Designing a minibinder against the methyltransferase RsmD

The surface covered by the binder was a patch of loops and strands, bordered by helices, on the 16S rRNA (guanine(966)-N(2))-methyltransferase RsmD from a Planctomycetota bacterium. The binder was a helical protein of 65 residues. All structures and effects on binding described here came from computation, and none from laboratory measurement.

Target sequence: MLASVSDAAPALLYPARVRIIAGEYRGRRLEAVPGDGTRPMLDRVKESLFSTLQQRFDGARVLDLFSGTGSLGLEALSRGAAHVRLVESHVAALKVLRDNAKALDVVKRVEIVRGDALDPALWDVAGAAPDVVFCDPPYPLLESGPLRRKLFDAIRALVLERMSDGILVFHSPRRVVLASEFGAGLEIDEREYGTNSLWYVERAAESHPSGARAPEAGA

Starting binder: RRPTREELYRRFQIALMYGGGGDLSAAEADEMFDYLYDNYSPDDVARILSDRDAYLEFMARYRAR

Here is the predicted structure of the unmutated complex.
């Protein structure tokens, strides 16, 4: 377990508010981690996220880096993702995640992996680069210092080096993250929803050579 | 060194998202922060924003207003 408990967040009421919003499993409830659990994205923010990326999920390879209860990854599956990998390091959250997949009868349709979300060995989905990545990190990664730097380095490596024509969605509190922290070569679109920010991160377009296809960097 | 108002505001935004109150509008959140900042010493604000029980107690008192 981590060193600092002084930054522990207060408990929230999770079980009644965590559910699949649309698609094949619309209306199905997801159990939350009891007590000191993950913070699932509010339904309003989640709906805005999935409305914004609506066209990207059909047939997609989706990577959920800090999956928690599986709210984002399982929603993507419900909306037509072909392959979903859900990464989670916390044992209690993994149990809940596996129970949720079992309850939806999707254990064979998703890949649940215990590990460090920032480990590049875990970033393939069904043997290939992901098309969509969800990055909804716990608060220690948003504190100043080495973990925050490692997080943004991982985001950059994913978008610029691993993914070809994909998009990463990063969730943060409002006014805690600066666009400049993502660095050069990325196209950043921040949208605020109350006290939440969603950051849509993709590779910046190359200069416009005649007849060129969509930009793609070989990493 | 005493944290600036801006630093406390950023800590407050983190507390809202991870600790409760993330459903507030930006205007509601700013009003709550102004109340916290204006009615507590800087040391108490820092403690409230880093101590789970203190944060929950503050939230309960604020919402009961």
């Amino acid at each position: 377990m981590l060193a600092s408990v002084s930054d522990a967040a207060p408990a929230l009421l999770y079980p009644a508010r965590v559910r699949i919003i649309a698609g094949e499993y619309r209306g199905r409830r997801l159990e939350a981690v009891p007590g000191d659990g993950t913070r699932p994205m509010l339904d309003r923010v989640k709906e805005s996220l999935f409305s914004t990326l609506q066209q990207r999920f059909d047939g997609a390879r989706v990577l959920d880096l800090f999956s928690g209860t599986g709210s984002l990854g399982l929603e993507a599956l419900s909306r037509g993702a072909a392959h979903v990998r859900l990464v989670e390091s916390h044992v209690a959250a993994l149990k809940v995640l596996r129970d949720n997949a079992k309850a939806l009868d999707v254990v064979k349709r998703v890949e649940i992996v215990r590990g460090d979300a920032l480990d590049p060995a875990l970033w393939d989905v069904a043997g290939a680069a992901p098309d969509v990545v969800f990055c909804d990190p716990p608060y220690p990664l948003l504190e100043s210092g080495p973990l925050r730097r490692k997080l943004f380095d991982a985001i950059r490596a994913l978008v610029l080096e691993r993914m070809s024509d994909g998009i990463l969605v990063f969730h943060s509190p409002r006014r805690v993250v600066l666009a400049s922290e993502f660095g050069a070569g990325l196209e950043i679109d921040e949208r605020e929803y109350g006290t939440n920010s969603l950051w849509y991160v993709e590779r910046a377009a190359e200069s416009h050579p005649s007849g060129a296809r969509a930009p793609e960097a070989g990493a | 060194r005493r944290p600036t108002r801006e630093e406390l505001y950023r800590r407050f935004q983190i507390a809202l998202m991870y600790g409760g109150g993330g459903d507030l509008s930006a205007a509601e959140a700013d009003e709550m922060f102004d109340y916290l900042y204006d009615n507590y010493s800087p040391d108490d604000v820092a403690r409230i924003l880093s101590d789970r029980d203190a944060y929950l107690e503050f939230m309960a008192r604020y919402r009961a207003r």

Each round mutated the working design, meaning the best binder up to that point, and was judged against it.

Round 1 introduced p.Tyr18Asn in the binder's first helix. The tyrosine had rested against the target's Pro138, Tyr139 and Leu142 and hydrogen-bonded to the backbone of Pro137, while its own backbone bonded to Arg39. The variant showed reduced predicted binding and was dropped. It could not be placed on the target with confidence. Asparagine probably lacked both the ring to cover this nonpolar patch and the length to reach Pro137.

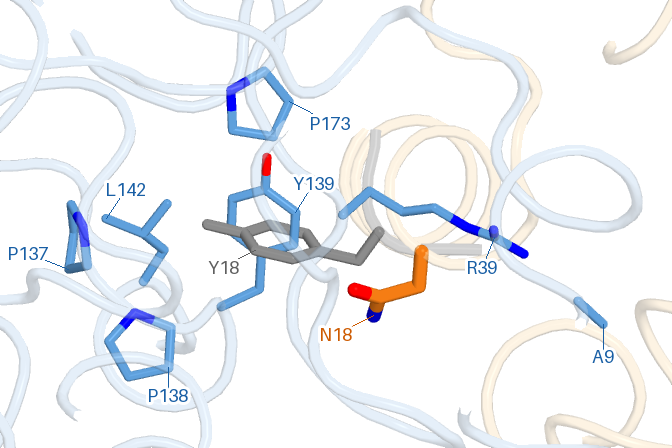
The p.Tyr18Asn mutation near target Arg39, Pro137, Pro138, Tyr139 and Leu142, with the old side chain in gray, the new one in orange and target residues in blue. The close-ups each come from a single predicted structure, whose polar contacts are dashed; the discussion ignores those that don't recur across predictions.

Round 2 made p.Ile14Met, one turn earlier in the same helix, where isoleucine had contacted the target's Val176. Computationally, this binder compared favorably with the working design and replaced it. Methionine kept Val176 and also reached Tyr139, Leu142 and Pro173. Its longer, unbranched chain apparently filled a hydrophobic hollow that isoleucine had only bordered.

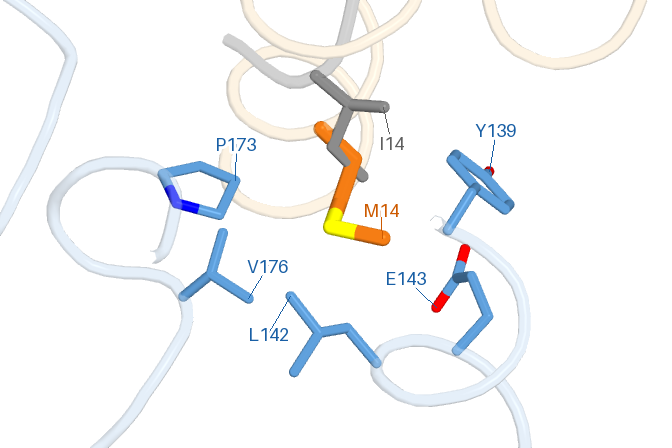
The p.Ile14Met mutation with target Tyr139, Leu142, Pro173 and Val176.

Round 3 tested p.Asp30Gln in the second helix, where aspartate had formed a salt bridge with the target's Arg174. Predicted binding was far worse than that of the working design, and the mutation was discarded. No reliable arrangement of the complex emerged. Glutamine can hydrogen-bond but carries no charge, so the likely cost was the lost attraction to arginine.

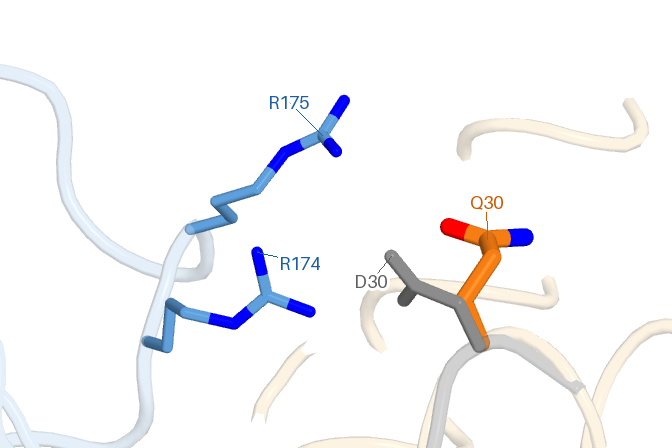
The p.Asp30Gln variant laid onto the earlier design's pose, beside target Arg174 and Arg175.

Round 4 brought p.Ala26Tyr, also in the second helix, whose alanine had lain against the target's Arg174. Relative to the working design, modelled binding deteriorated sharply, so alanine stayed. The variant's position on the target was uncertain. A large ring plausibly could not fit where a methyl group had allowed close approach.

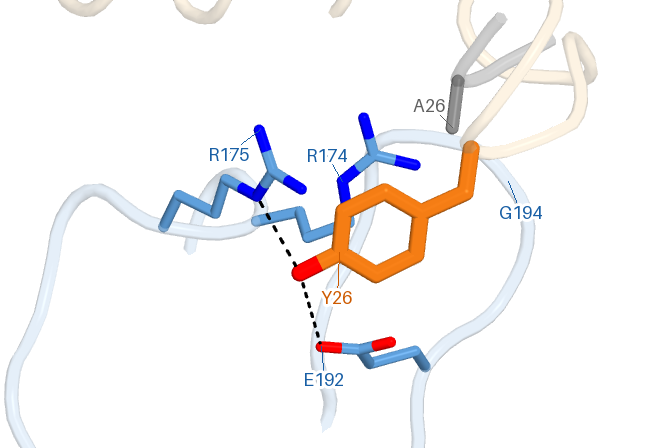
The p.Ala26Tyr mutation with target Arg174, Arg175, Glu192 and Gly194.

Round 5 examined p.Glu57Phe in the fourth helix, at a glutamate with no lasting target contact. Against the target, the variant was predicted to perform worse than the working design, and it was set aside. Phenylalanine found no stable partner either, so the contacts did not explain the loss.

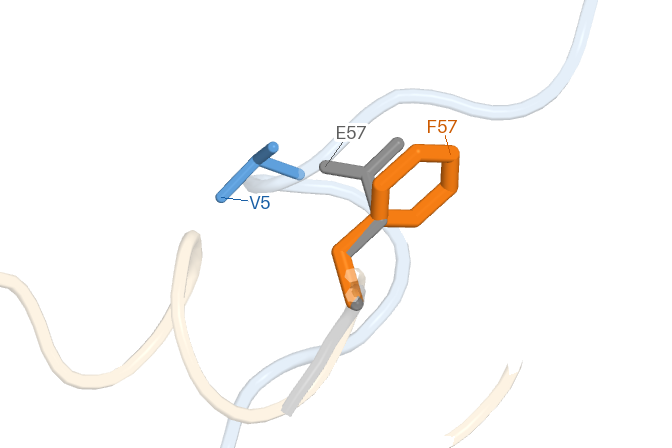
The p.Glu57Phe mutation near target Val5, with the old binder laid onto the new pose.

Round 6 returned to the first helix with p.Gln13Glu. The glutamine had only grazed the target's Pro173, Arg174, Val176 and Thr195. All told, the variant was predicted to bind more weakly and was not kept. Glutamate lay against Arg174 and formed a salt bridge with it, but the binder's Ala26 lost its contact with that arginine. The new charge may have drawn Arg174 out of a better arrangement, a reminder that an added salt bridge need not be a net gain.

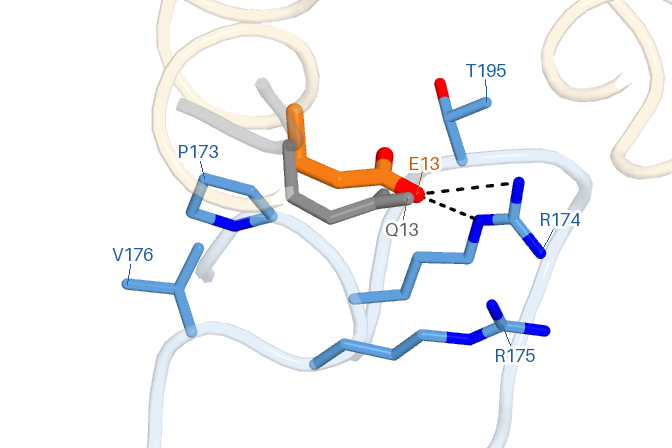
The p.Gln13Glu mutation with target Pro173, Arg174, Arg175, Val176 and Thr195.

Round 7 tried p.Glu6Trp, early in the first helix, where glutamate had made no consistent contact with the target. The variant showed greatly reduced predicted binding and was rejected. Its placement was unreliable, and no lost contact accounted for that. Tryptophan's bulk, or the removal of a negative charge near the target's Arg175, may have mattered.

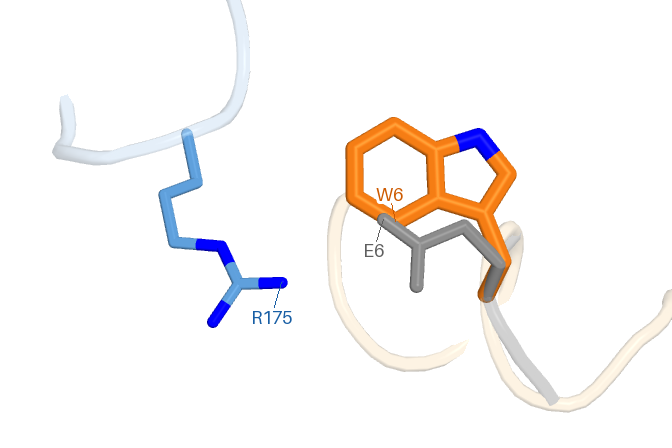
The p.Glu6Trp variant laid onto the earlier design's pose, near target Arg175.

Round 8 made p.Tyr9Leu in the first helix. The tyrosine had hydrogen-bonded to the target's Arg174 and leaned on Arg175. In the calculations, this binder bound more favorably than the working design and took its place. Leucine merely brushed Arg175, but the binder's Asp30 gained a salt bridge to that residue. Removing the ring may have freed the arginine to pair with the aspartate.

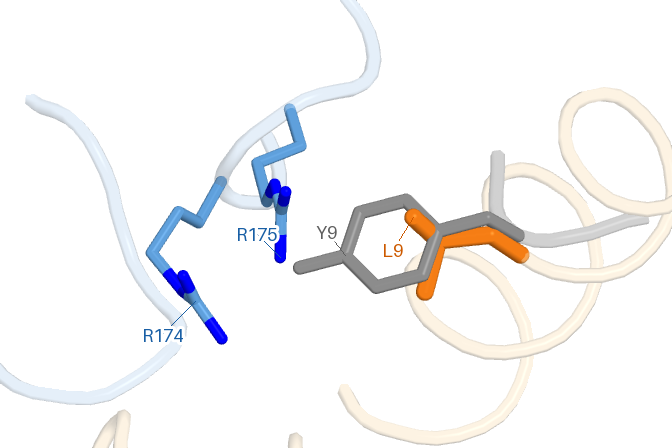
The p.Tyr9Leu mutation with target Arg174 and Arg175.

Round 9 combined p.Tyr18Gln + p.Asp23Asn. The tyrosine had still bonded to the backbone of the target's Pro137 and covered Pro138, Tyr139 and Leu142, while the aspartate, in the loop after the first helix, had lightly touched Leu42 and Arg44. Binding was predicted to be far worse than that of the working design, and neither mutation was retained. The model gave no trustworthy complex. Loss of the ring was a plausible cause, given round 1, but the effect of neutralizing Asp23 could not be separated from it.

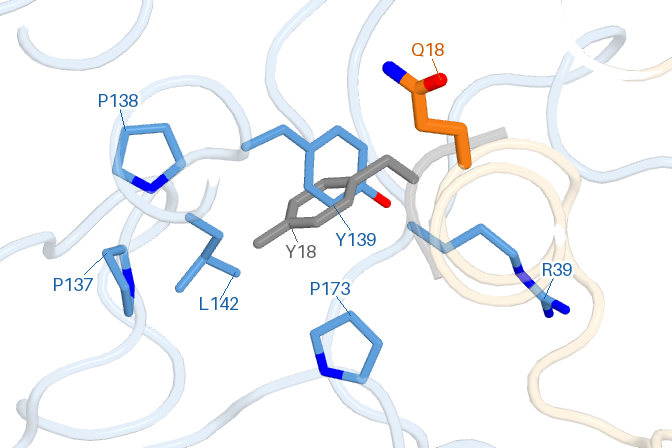
The p.Tyr18Gln mutation with target Arg39, Pro137, Pro138, Tyr139 and Leu142.

Round 10 introduced p.Ala29Gly in the second helix, where alanine had made glancing contact with the target's Arg174 and Thr195. Relative to the working design, computed binding remained about the same, and the mutation was not adopted. Glycine had no persistent contact, suggesting that the methyl group had contributed little.

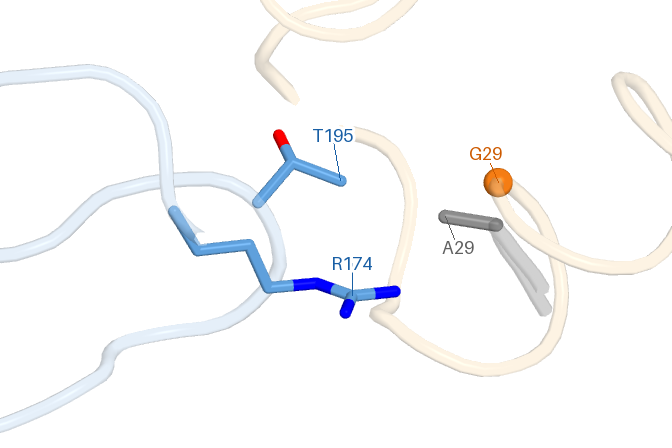
The p.Ala29Gly mutation with target Arg174 and Thr195.

Round 11 tested p.Ala29Val, replacing the same alanine at the edge of the target's Arg174 and Thr195. In prediction, the variant performed far worse than the working design and was abandoned. It had no well-defined position on the target. Since glycine had been tolerated, the likeliest explanation was too little room for a branched side chain.

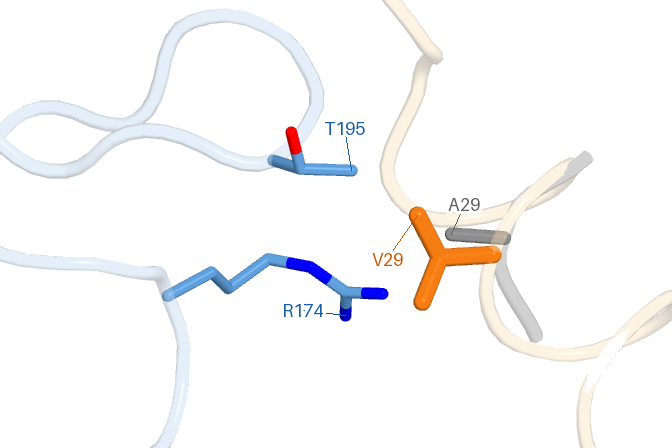
The p.Ala29Val variant laid onto the earlier design's pose, beside target Arg174 and Thr195.

Round 12 paired p.Gln13Asn + p.Gly22Asn. The glutamine had skimmed the target's Pro173 to Val176 stretch and Thr195, and the loop glycine had made backbone hydrogen bonds to Thr195 and Asn196. Overall, the variant was expected to bind more strongly, and it became the working design. Asn13 hydrogen-bonded to the backbone of Arg174, while Asn22 preserved the backbone bonds and added contact with Leu42. These gains apparently outweighed the loss of the binder's Ala26 packing against Arg174 and its Asp30 bridge to Arg175, though neither mutation could be credited alone.

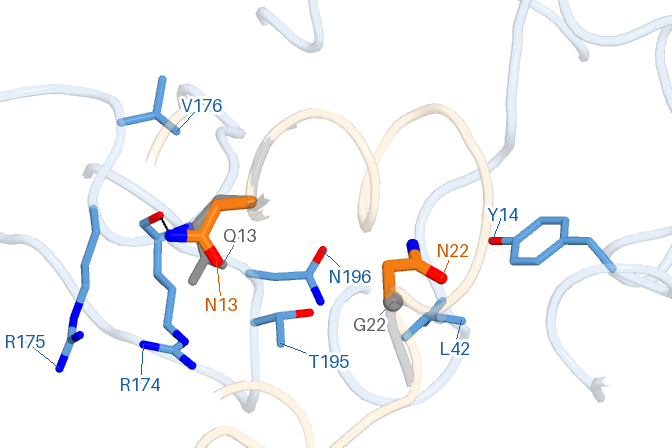
The p.Gln13Asn + p.Gly22Asn mutations with target Leu42, Arg174, Arg175, Val176, Thr195 and Asn196.

Round 13 made p.Gly19Phe in the first helix, at a glycine without any regular target contact. The variant showed improved predicted binding and was carried forward. Phenylalanine only brushed the target's Tyr139, the binder shifted, and a salt bridge between its Arg52 and the target's Asp36 disappeared. So slight a new contact hardly explained the gain. The shift may have helped, as might replacing glycine with a residue better suited to a helix.

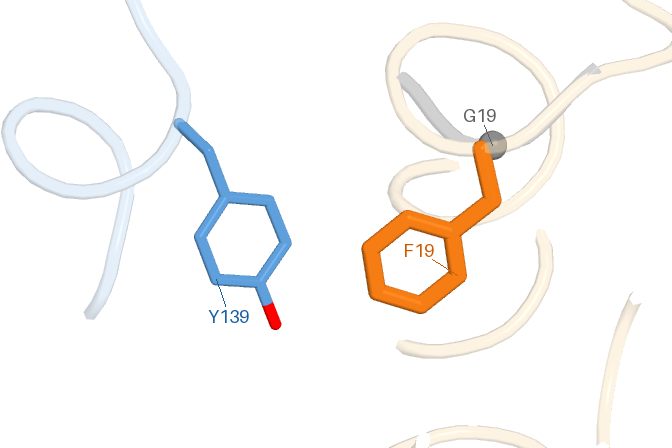
The p.Gly19Phe mutation with target Tyr139.

Round 14 examined p.Pro42Asn in the third helix, where proline had not engaged the target. Computationally, this binder bound comparably to the working design, which stayed in place. Asparagine also remained clear of the target, which probably explained the indifference.

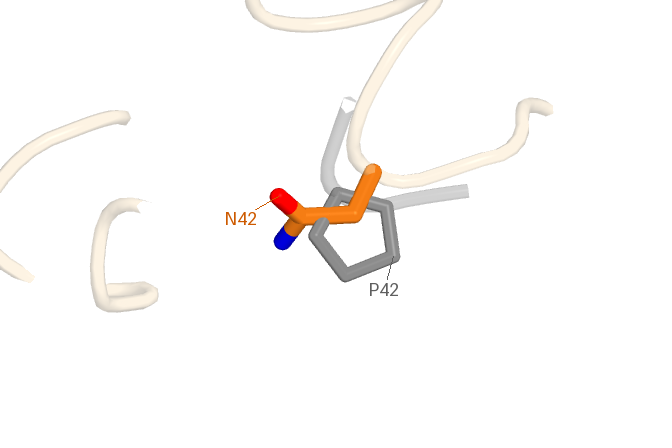
The p.Pro42Asn mutation, with no target residue close enough to be drawn.

Round 15 tried p.Arg61Ala in the fourth helix, at an arginine with no sustained target contact. Predicted binding was on par with that of the working design, so the mutation was left out. Alanine made no stable contact either. The binder's Arg52 regained its bridge to the target's Asp36, suggesting that this pairing mattered little.

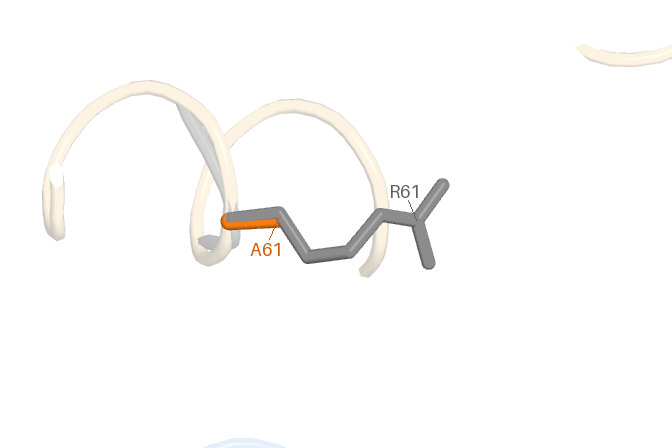
The p.Arg61Ala mutation, with the old binder laid onto the new pose and no target residue close enough to be drawn.

The best design overall came from round 13 and carried p.Tyr9Leu + p.Gln13Asn + p.Ile14Met + p.Gly19Phe + p.Gly22Asn. It was predicted to bind far better than the starting binder, with a confidently modelled interface.

Final binder: RRPTREELLRRFNMALMYFGGNDLSAAEADEMFDYLYDNYSPDDVARILSDRDAYLEFMARYRAR

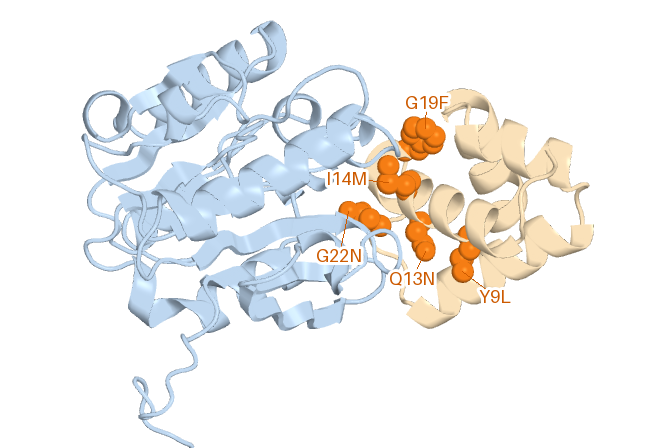
The whole final complex, with the target in pale blue, the binder in pale orange and side chains that differ from the start as orange spheres.

The predictions favored a nonpolar center on the binder's first helix. Flexible Met14 reached the target's Tyr139, Leu142 and Val176, while aromatic Tyr18 covered Pro138, Tyr139 and Leu142 and bonded to the Pro137 backbone. The binder's Leu16 and Met17, never varied, lay against the target's Thr195 and against His171, Ser172, Pro173 and Asn196, respectively.

Around that center, the predictions favored an acid at binder position 30 to pair with the target's Arg174, and small residues at 26 and 29, with Ala26 ultimately bonding to Arg174 through its backbone. They also favored asparagines at 13 and 22, tested only together, the first bonding to the Arg174 backbone and the second to Thr195 and Asn196, while binder residues 22 and 23 both met Leu42. Leucine at binder position 9 and phenylalanine at 19 were preferred despite little direct contact. The changes to avoid, by these predictions, were an amide side chain in place of Tyr18 or Asp30, added bulk at 26 or 29, glutamate at 13, and aromatic replacements for Glu6 or Glu57.